The target was a polyketide cyclase from Actinomycetes, possibly a single domain of it.

Target sequence: MWTFEHSVETPAEPAAIWRLYTDVSRWPTWNNAVEQVRLNGPFTAGATGELTPTGQEPLPLRIADATENTGYVSETEIADTVTLRLVNTLTALPNGRTRITHRAELVGPAADHFGHSFGPALTAGIPRSVETLAALAERED

Starting antibody Fv (heavy chain H:, light chain L:, each numbered sequentially): VH: QVQLVQSGAEVKKPGASVKVSCKASGYLAILFYMHWVRQAPGQGLEWIGEFNGVLGEINYNEKFKSKATMTVDTSTNTAYMELSSLRSEDTAVYYCASKDSVRDPRALRYWGQGTLVTVSS VL: DIQMTQSPSSLSASVGDRVTITCSASSSVDYVYWYQQKPGKAPKLLIYDTSNLASGVPSRFSGSGSGTDYTFTISSLQPEDIATYYCQQGDSFPWTFGQGTKVEIK

All structures and outcomes here are model predictions, untested by experiment.

## Mutant 1

Histidine replaced H:Ala29, which grazed target Gln56, and tryptophan replaced H:Val102, which rested against target Ala79. The pair was predicted to be neutral and was not kept. Both new side chains hydrogen-bonded to Gln56, and the tryptophan traded Ala79 for target Leu59 and Ile78. The added contacts brought no evident gain.

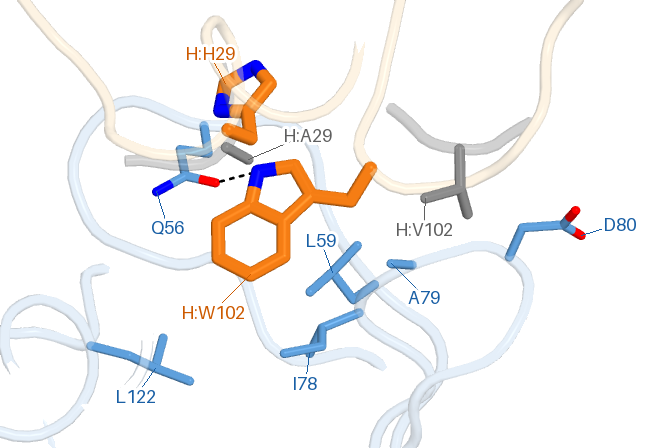
Tryptophan at H:102 and histidine at H:29 near target Gln56, Leu59 and Ile78, with old side chains gray, new ones orange and target residues blue. Dashes in these pictures mark polar contacts in a single prediction; the text follows the consensus of the predictions, so the two can differ.

## Mutant 2

Threonine was put in place of H:Tyr27, which lay against target Gln56, and glutamate in place of H:Asp100, which brushed target Glu57. This mutant scored above the start and became the best design so far. H:Thr27 added a hydrogen bond to Gln56, and H:Glu100 also reached that residue. A small hydroxyl side chain plausibly suited the glutamine amide, though neither mutation was tested alone.

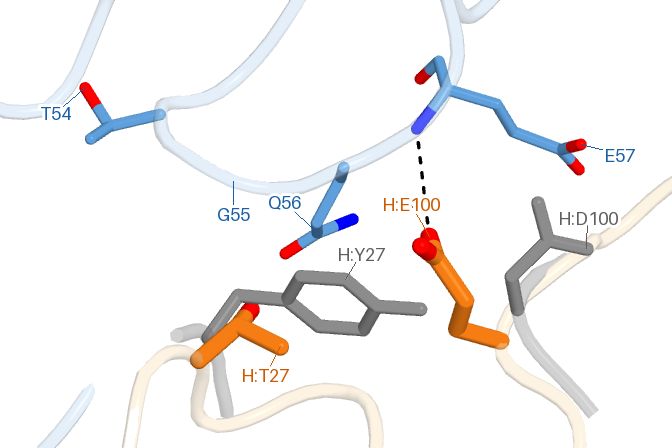
Threonine at H:27 and glutamate at H:100 with target Gln56 and Glu57.

## Mutant 3

Threonine replaced H:Leu28, which covered target Phe118, Ala121 and Leu122, and lysine replaced H:Pro105, which had no stable contact. The mutant scored level with the best design so far and was set aside. The shorter threonine lost Leu122, but H:Phe32 picked it up, perhaps compensating. The lysine found no partner.

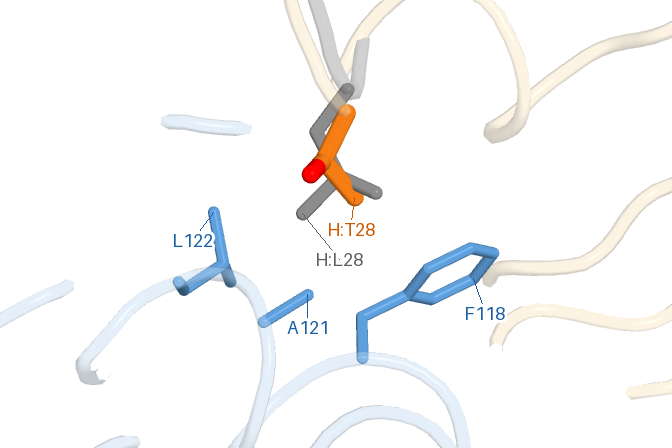
Threonine at H:28 with target Phe118, Ala121 and Leu122.

## Mutant 4

Isoleucine replaced H:Leu28 on the target's Phe118 helix, and arginine replaced H:Tyr33, which hydrogen-bonded to the side chain and backbone of target Asp80. Histidine replaced H:Val102, against target Ala79, and proline replaced H:Tyr110, which skimmed target Gly55. The set was predicted to be deleterious.

The isoleucine preserved the leucine's contacts and the histidine lay on target Leu59, but the arginine and proline were disengaged, and H:Leu31 left Phe118. Losing the tyrosine's bonds was a likely cost, since arginine did not pair with Asp80 despite its complementary charge.

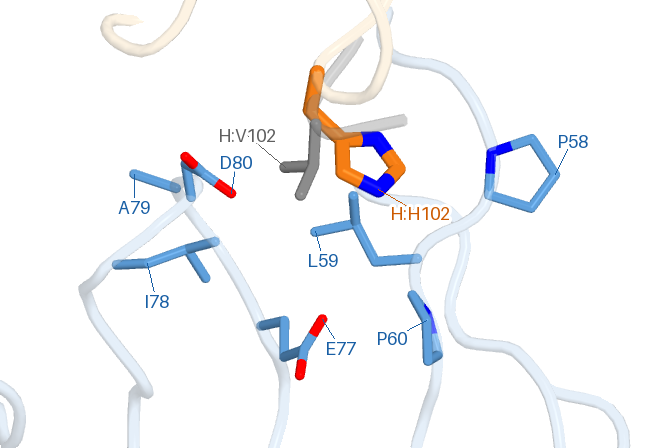
Histidine at H:102 with target Leu59, Ile78 and Ala79.

## Mutant 5

Threonine again replaced H:Leu28 on the Phe118 helix. Isoleucine replaced H:Leu55, loosely near target Thr81, Ala110 and His113, and arginine replaced H:Lys99, at the edge of target Asp80. The result was a better predicted binder, and all three mutations were carried forward.

H:Arg99 formed a salt bridge with Asp80, and H:Ser101 gained a hydrogen bond to the backbone of target Ile78. The threonine again lost target Leu122 and the isoleucine stayed peripheral, making arginine's longer reach the likeliest explanation.

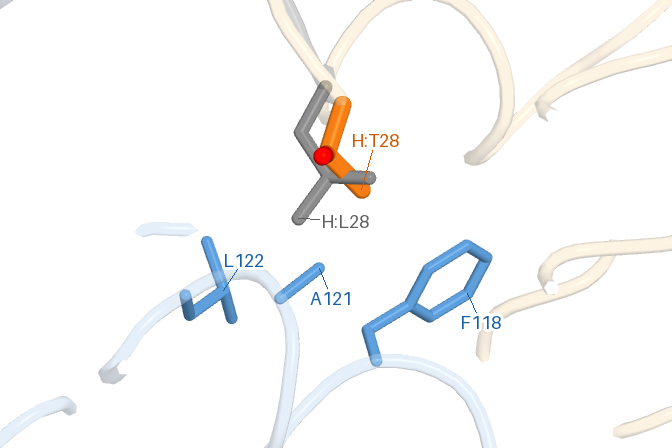
Threonine at H:28 beside target Phe118, Ala121 and Leu122.

## Mutant 6

Glutamine was introduced in place of H:Glu100, which now sat against the like-charged target Glu57, and lysine in place of the unengaged H:Pro105. The pair was expected to enhance affinity and was retained. Glutamine kept the contact without the repulsion, while lysine, idle in mutant 3, formed a salt bridge with target Asp80. Both plausibly suited this acidic surface.

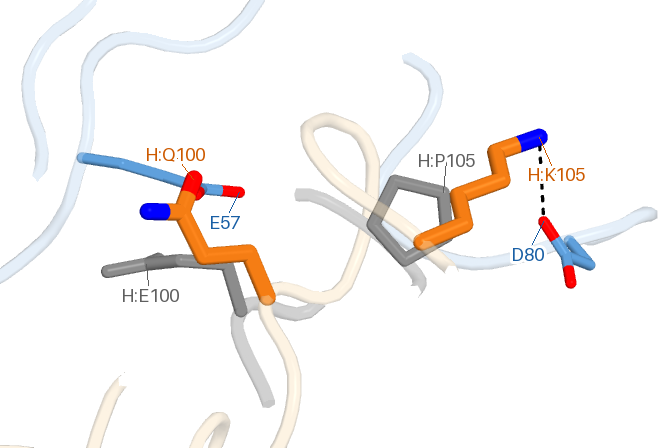
Glutamine at H:100 and lysine at H:105 with target Glu57 and Asp80.

## Mutant 7

Glutamate replaced H:Gly26, which grazed target Thr54, and lysine replaced H:Arg99, the salt-bridge partner of target Asp80. This mutant scored below the best design so far. The glutamate made no lasting contact, the lysine lost the bridge, and H:Val102 slipped off target Ile78. As in mutant 5, arginine appeared to fit better than lysine, although the glutamate may have shared the blame.

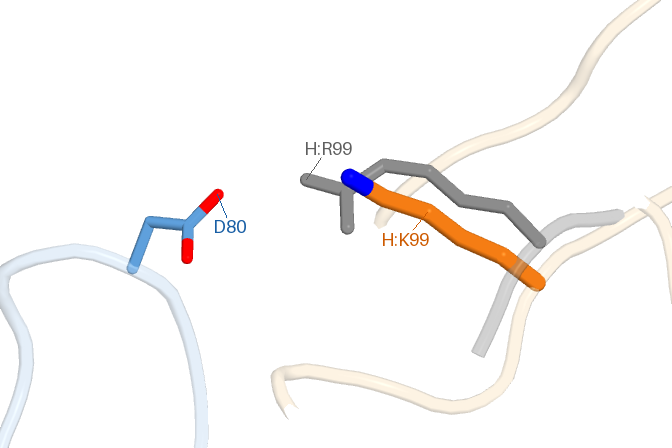
Lysine at H:99 with target Asp80.

## Mutant 8

Leucine replaced H:Gly26, near target Thr54, while proline and threonine replaced the non-contacting H:Ile30 and H:Ile58, respectively. Threonine also replaced H:Ser101, which hydrogen-bonded to target Glu57 and the Ile78 backbone. The combination was predicted to be beneficial and became the best design so far.

H:Thr101 kept only the Ile78 bond, and the other new residues made little or no contact. Elsewhere, H:Val2 formed a backbone hydrogen bond with target Gly55, H:Thr28 reached target Leu122, and H:Ala29 settled on target Gln56. The gain may have been indirect, with proline and leucine reshaping CDR-H1.

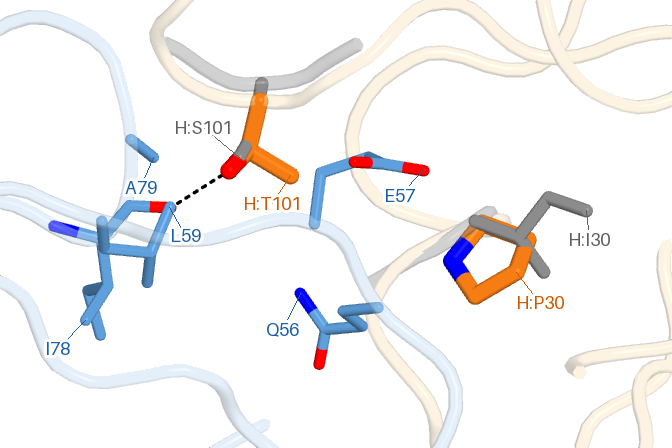
Threonine at H:101 and proline at H:30 with target Glu57 and Ile78.

## Mutant 9

Isoleucine replaced H:Leu26, tyrosine H:Gly56 and lysine H:Tyr110; the old residues lightly touched target Gly55, His113 and the Gly55–Glu57 loop, respectively. Valine replaced H:Thr101, bonded to the target Ile78 backbone. The mutant was a far poorer predicted binder.

The tyrosine engaged target His113 and Ser117, and the valine nestled against Glu57, Ile78 and Ala79 but, lacking a hydroxyl, lost the Ile78 bond. H:Thr27 also left target Gln56, and H:Thr28 left target Phe118. These losses apparently outweighed the new contacts.

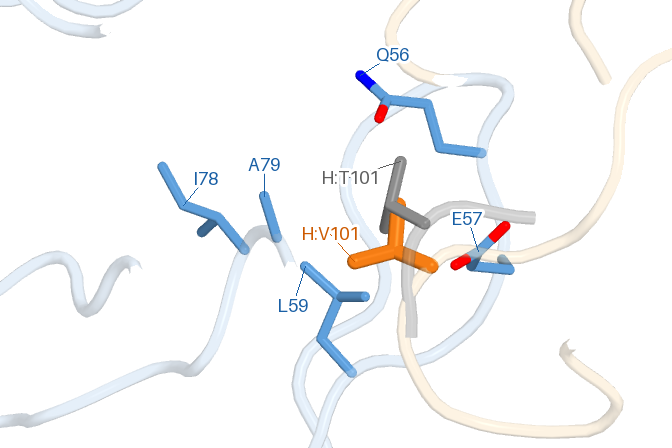
Valine at H:101 with target Glu57, Ile78 and Ala79.

## Mutant 10

Isoleucine replaced H:Leu31, against target Phe118, and asparagine replaced H:Gly53, which skimmed target His113 and Phe118. Glutamate replaced H:Gln100, against target Glu57, and alanine replaced L:Ser55, marginally near it. The set was expected to reduce affinity greatly.

The asparagine met Phe118, but the isoleucine withdrew, and both contacts with Glu57 vanished. H:Val2 and H:Thr27 lost their bonds to target Gly55 and Gln56 as H:Thr28 took over that loop. Renewed charge repulsion and a shifted CDR-H1 were plausible causes.

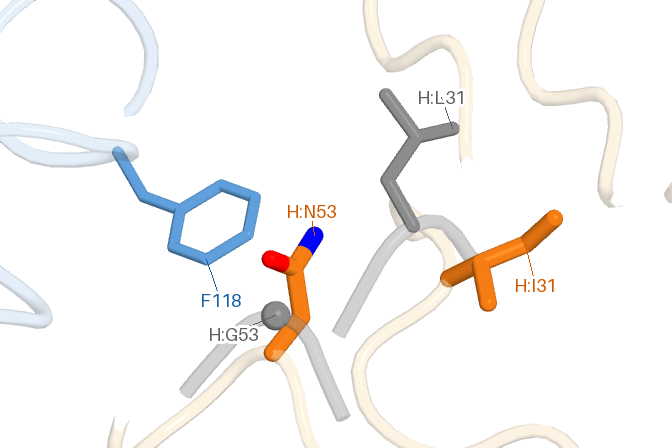
Asparagine at H:53 and isoleucine at H:31 with target Phe118.

## Mutant 11

Lysine was placed at both H:Thr101, bonded to the target Ile78 backbone, and H:Arg109, salt-bridged to target Glu57. The pair was predicted to be deleterious. Both interactions disappeared, although H:Lys101 lay against Glu57, and H:Ala29 left target Gln56. Positive charge alone seemed insufficient without the right geometry.

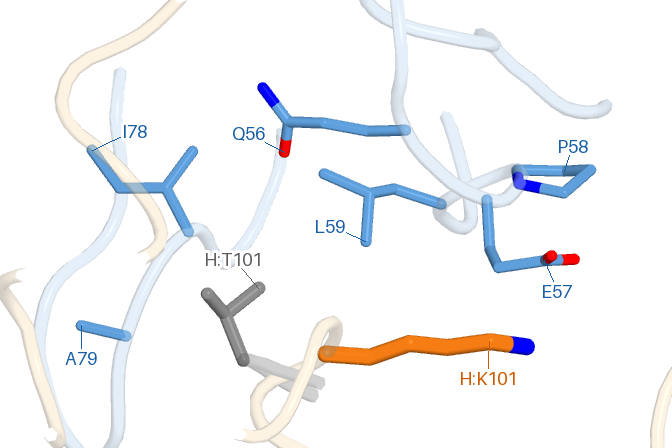
Lysine at H:101 with target Glu57 and Ile78.

## Mutant 12

Methionine replaced H:Phe32, which packed against target Phe114 and Phe118. Phenylalanine replaced H:Gly53 and arginine H:Gly56, both just touching target His113, and glutamate replaced L:Ser55, near target Glu57. The mutant scored far below the best design so far.

The methionine kept both partners and both glycine replacements engaged His113, while the glutamate made no contact and H:Thr28 lost target Leu122. The contacts did not explain so large a drop; lost aromatic packing or strain in CDR-H2 may have contributed.

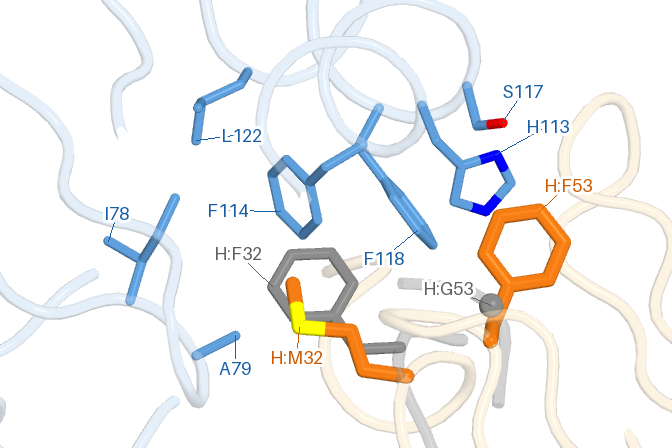
Methionine at H:32 and phenylalanine at H:53 with target His113, Phe114 and Phe118.

## Mutant 13

Serine replaced H:Gly56, beside target His113, and tryptophan replaced H:Tyr110, which brushed the target's Gly55–Glu57 loop. The change was predicted to be neutral and was not adopted. Serine hydrogen-bonded to His113, tryptophan remained peripheral, and H:Ala29 lost target Gln56, so gain and loss may have cancelled.

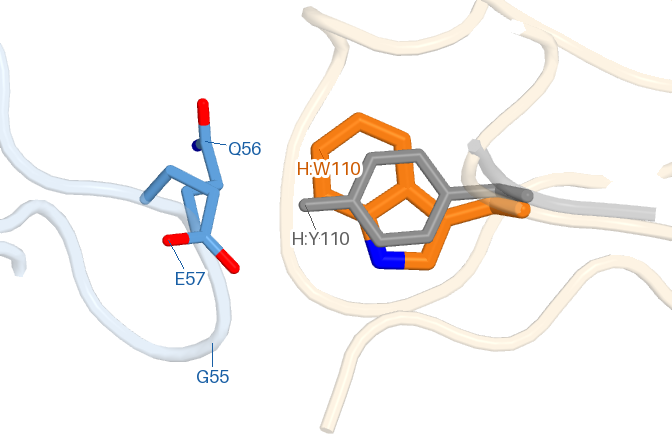
Tryptophan at H:110 with target Gly55, Gln56 and Glu57.

## Mutant 14

Asparagine replaced H:Lys105, salt-bridged to target Asp80, and tryptophan replaced L:Ser55, which grazed target Glu57. The mutant scored about the same as the best design so far and was not kept. Neither new residue held a contact, and H:Thr74 stopped packing against target Ser117. The lysine bridge thus seemed dispensable, hinting that glutamine mattered more in mutant 6.

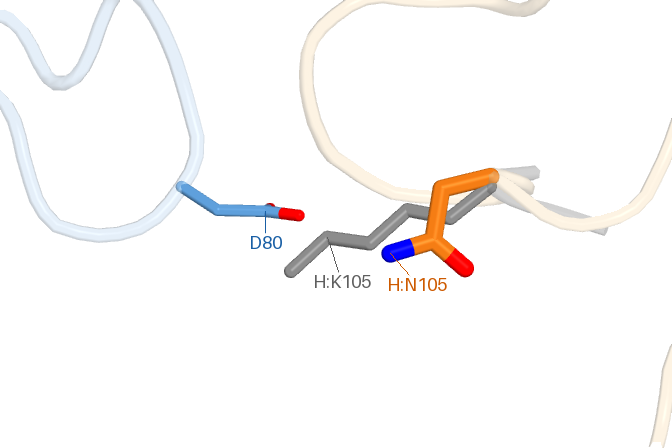
Asparagine at H:105 with target Asp80.

## The resulting design and the target's preferences

Mutant 8, which also carried the mutations of mutants 2, 5 and 6, was the best overall. It scored far above the start and had a confidently predicted interface.

Final sequence: VH: QVQLVQSGAEVKKPGASVKVSCKASLTTAPLFYMHWVRQAPGQGLEWIGEFNGVIGETNYNEKFKSKATMTVDTSTNTAYMELSSLRSEDTAVYYCASRQTVRDKRALRYWGQGTLVTVSS VL: DIQMTQSPSSLSASVGDRVTITCSASSSVDYVYWYQQKPGKAPKLLIYDTSNLASGVPSRFSGSGSGTDYTFTISSLQPEDIATYYCQQGDSFPWTFGQGTKVEIK

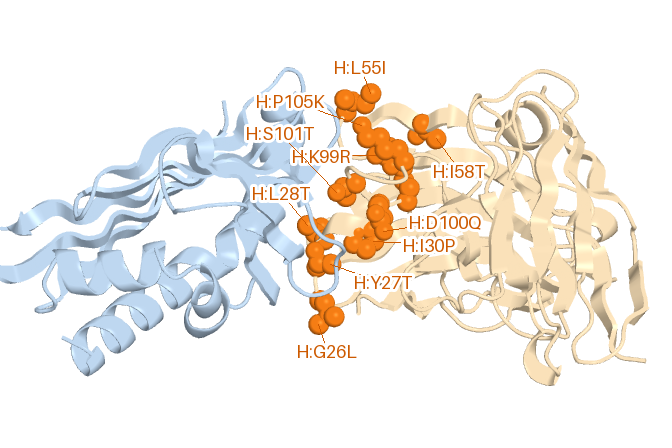
The whole final complex, with the target pale blue, the binder pale orange and side chains differing from the start as orange spheres.

The predictions favored a heavy-chain interface, with these preferences inferred from combined mutations. The target's acidic residues suited arginine: H:Arg99 at Asp80, H:Arg109 at Glu57 and the unvaried H:Arg103 at Glu50, with neutral H:Gln100 beside Glu57. Hydroxyl side chains supplied hydrogen bonds, from H:Thr27 to Gln56, H:Tyr33 to Asp80, and H:Thr101 and H:Thr74 to the Ile78 and Ser117 backbones. Nonpolar H:Leu31, H:Phe32 and H:Val54 covered the patch around target Phe114 and Phe118, where threonine sufficed at H:28, and H:Val102 lay on target Leu59 and Ile78.

The predictions disfavored designs with lysine at H:99 or H:109, glutamate at H:100, no hydroxyl at H:33 or H:101, or larger residues in place of H:Gly53. At H:56, serine was tolerated, but bulky side chains appeared only in far poorer predicted binders. Extra contacts were not favored when they came at the expense of established hydrogen bonds.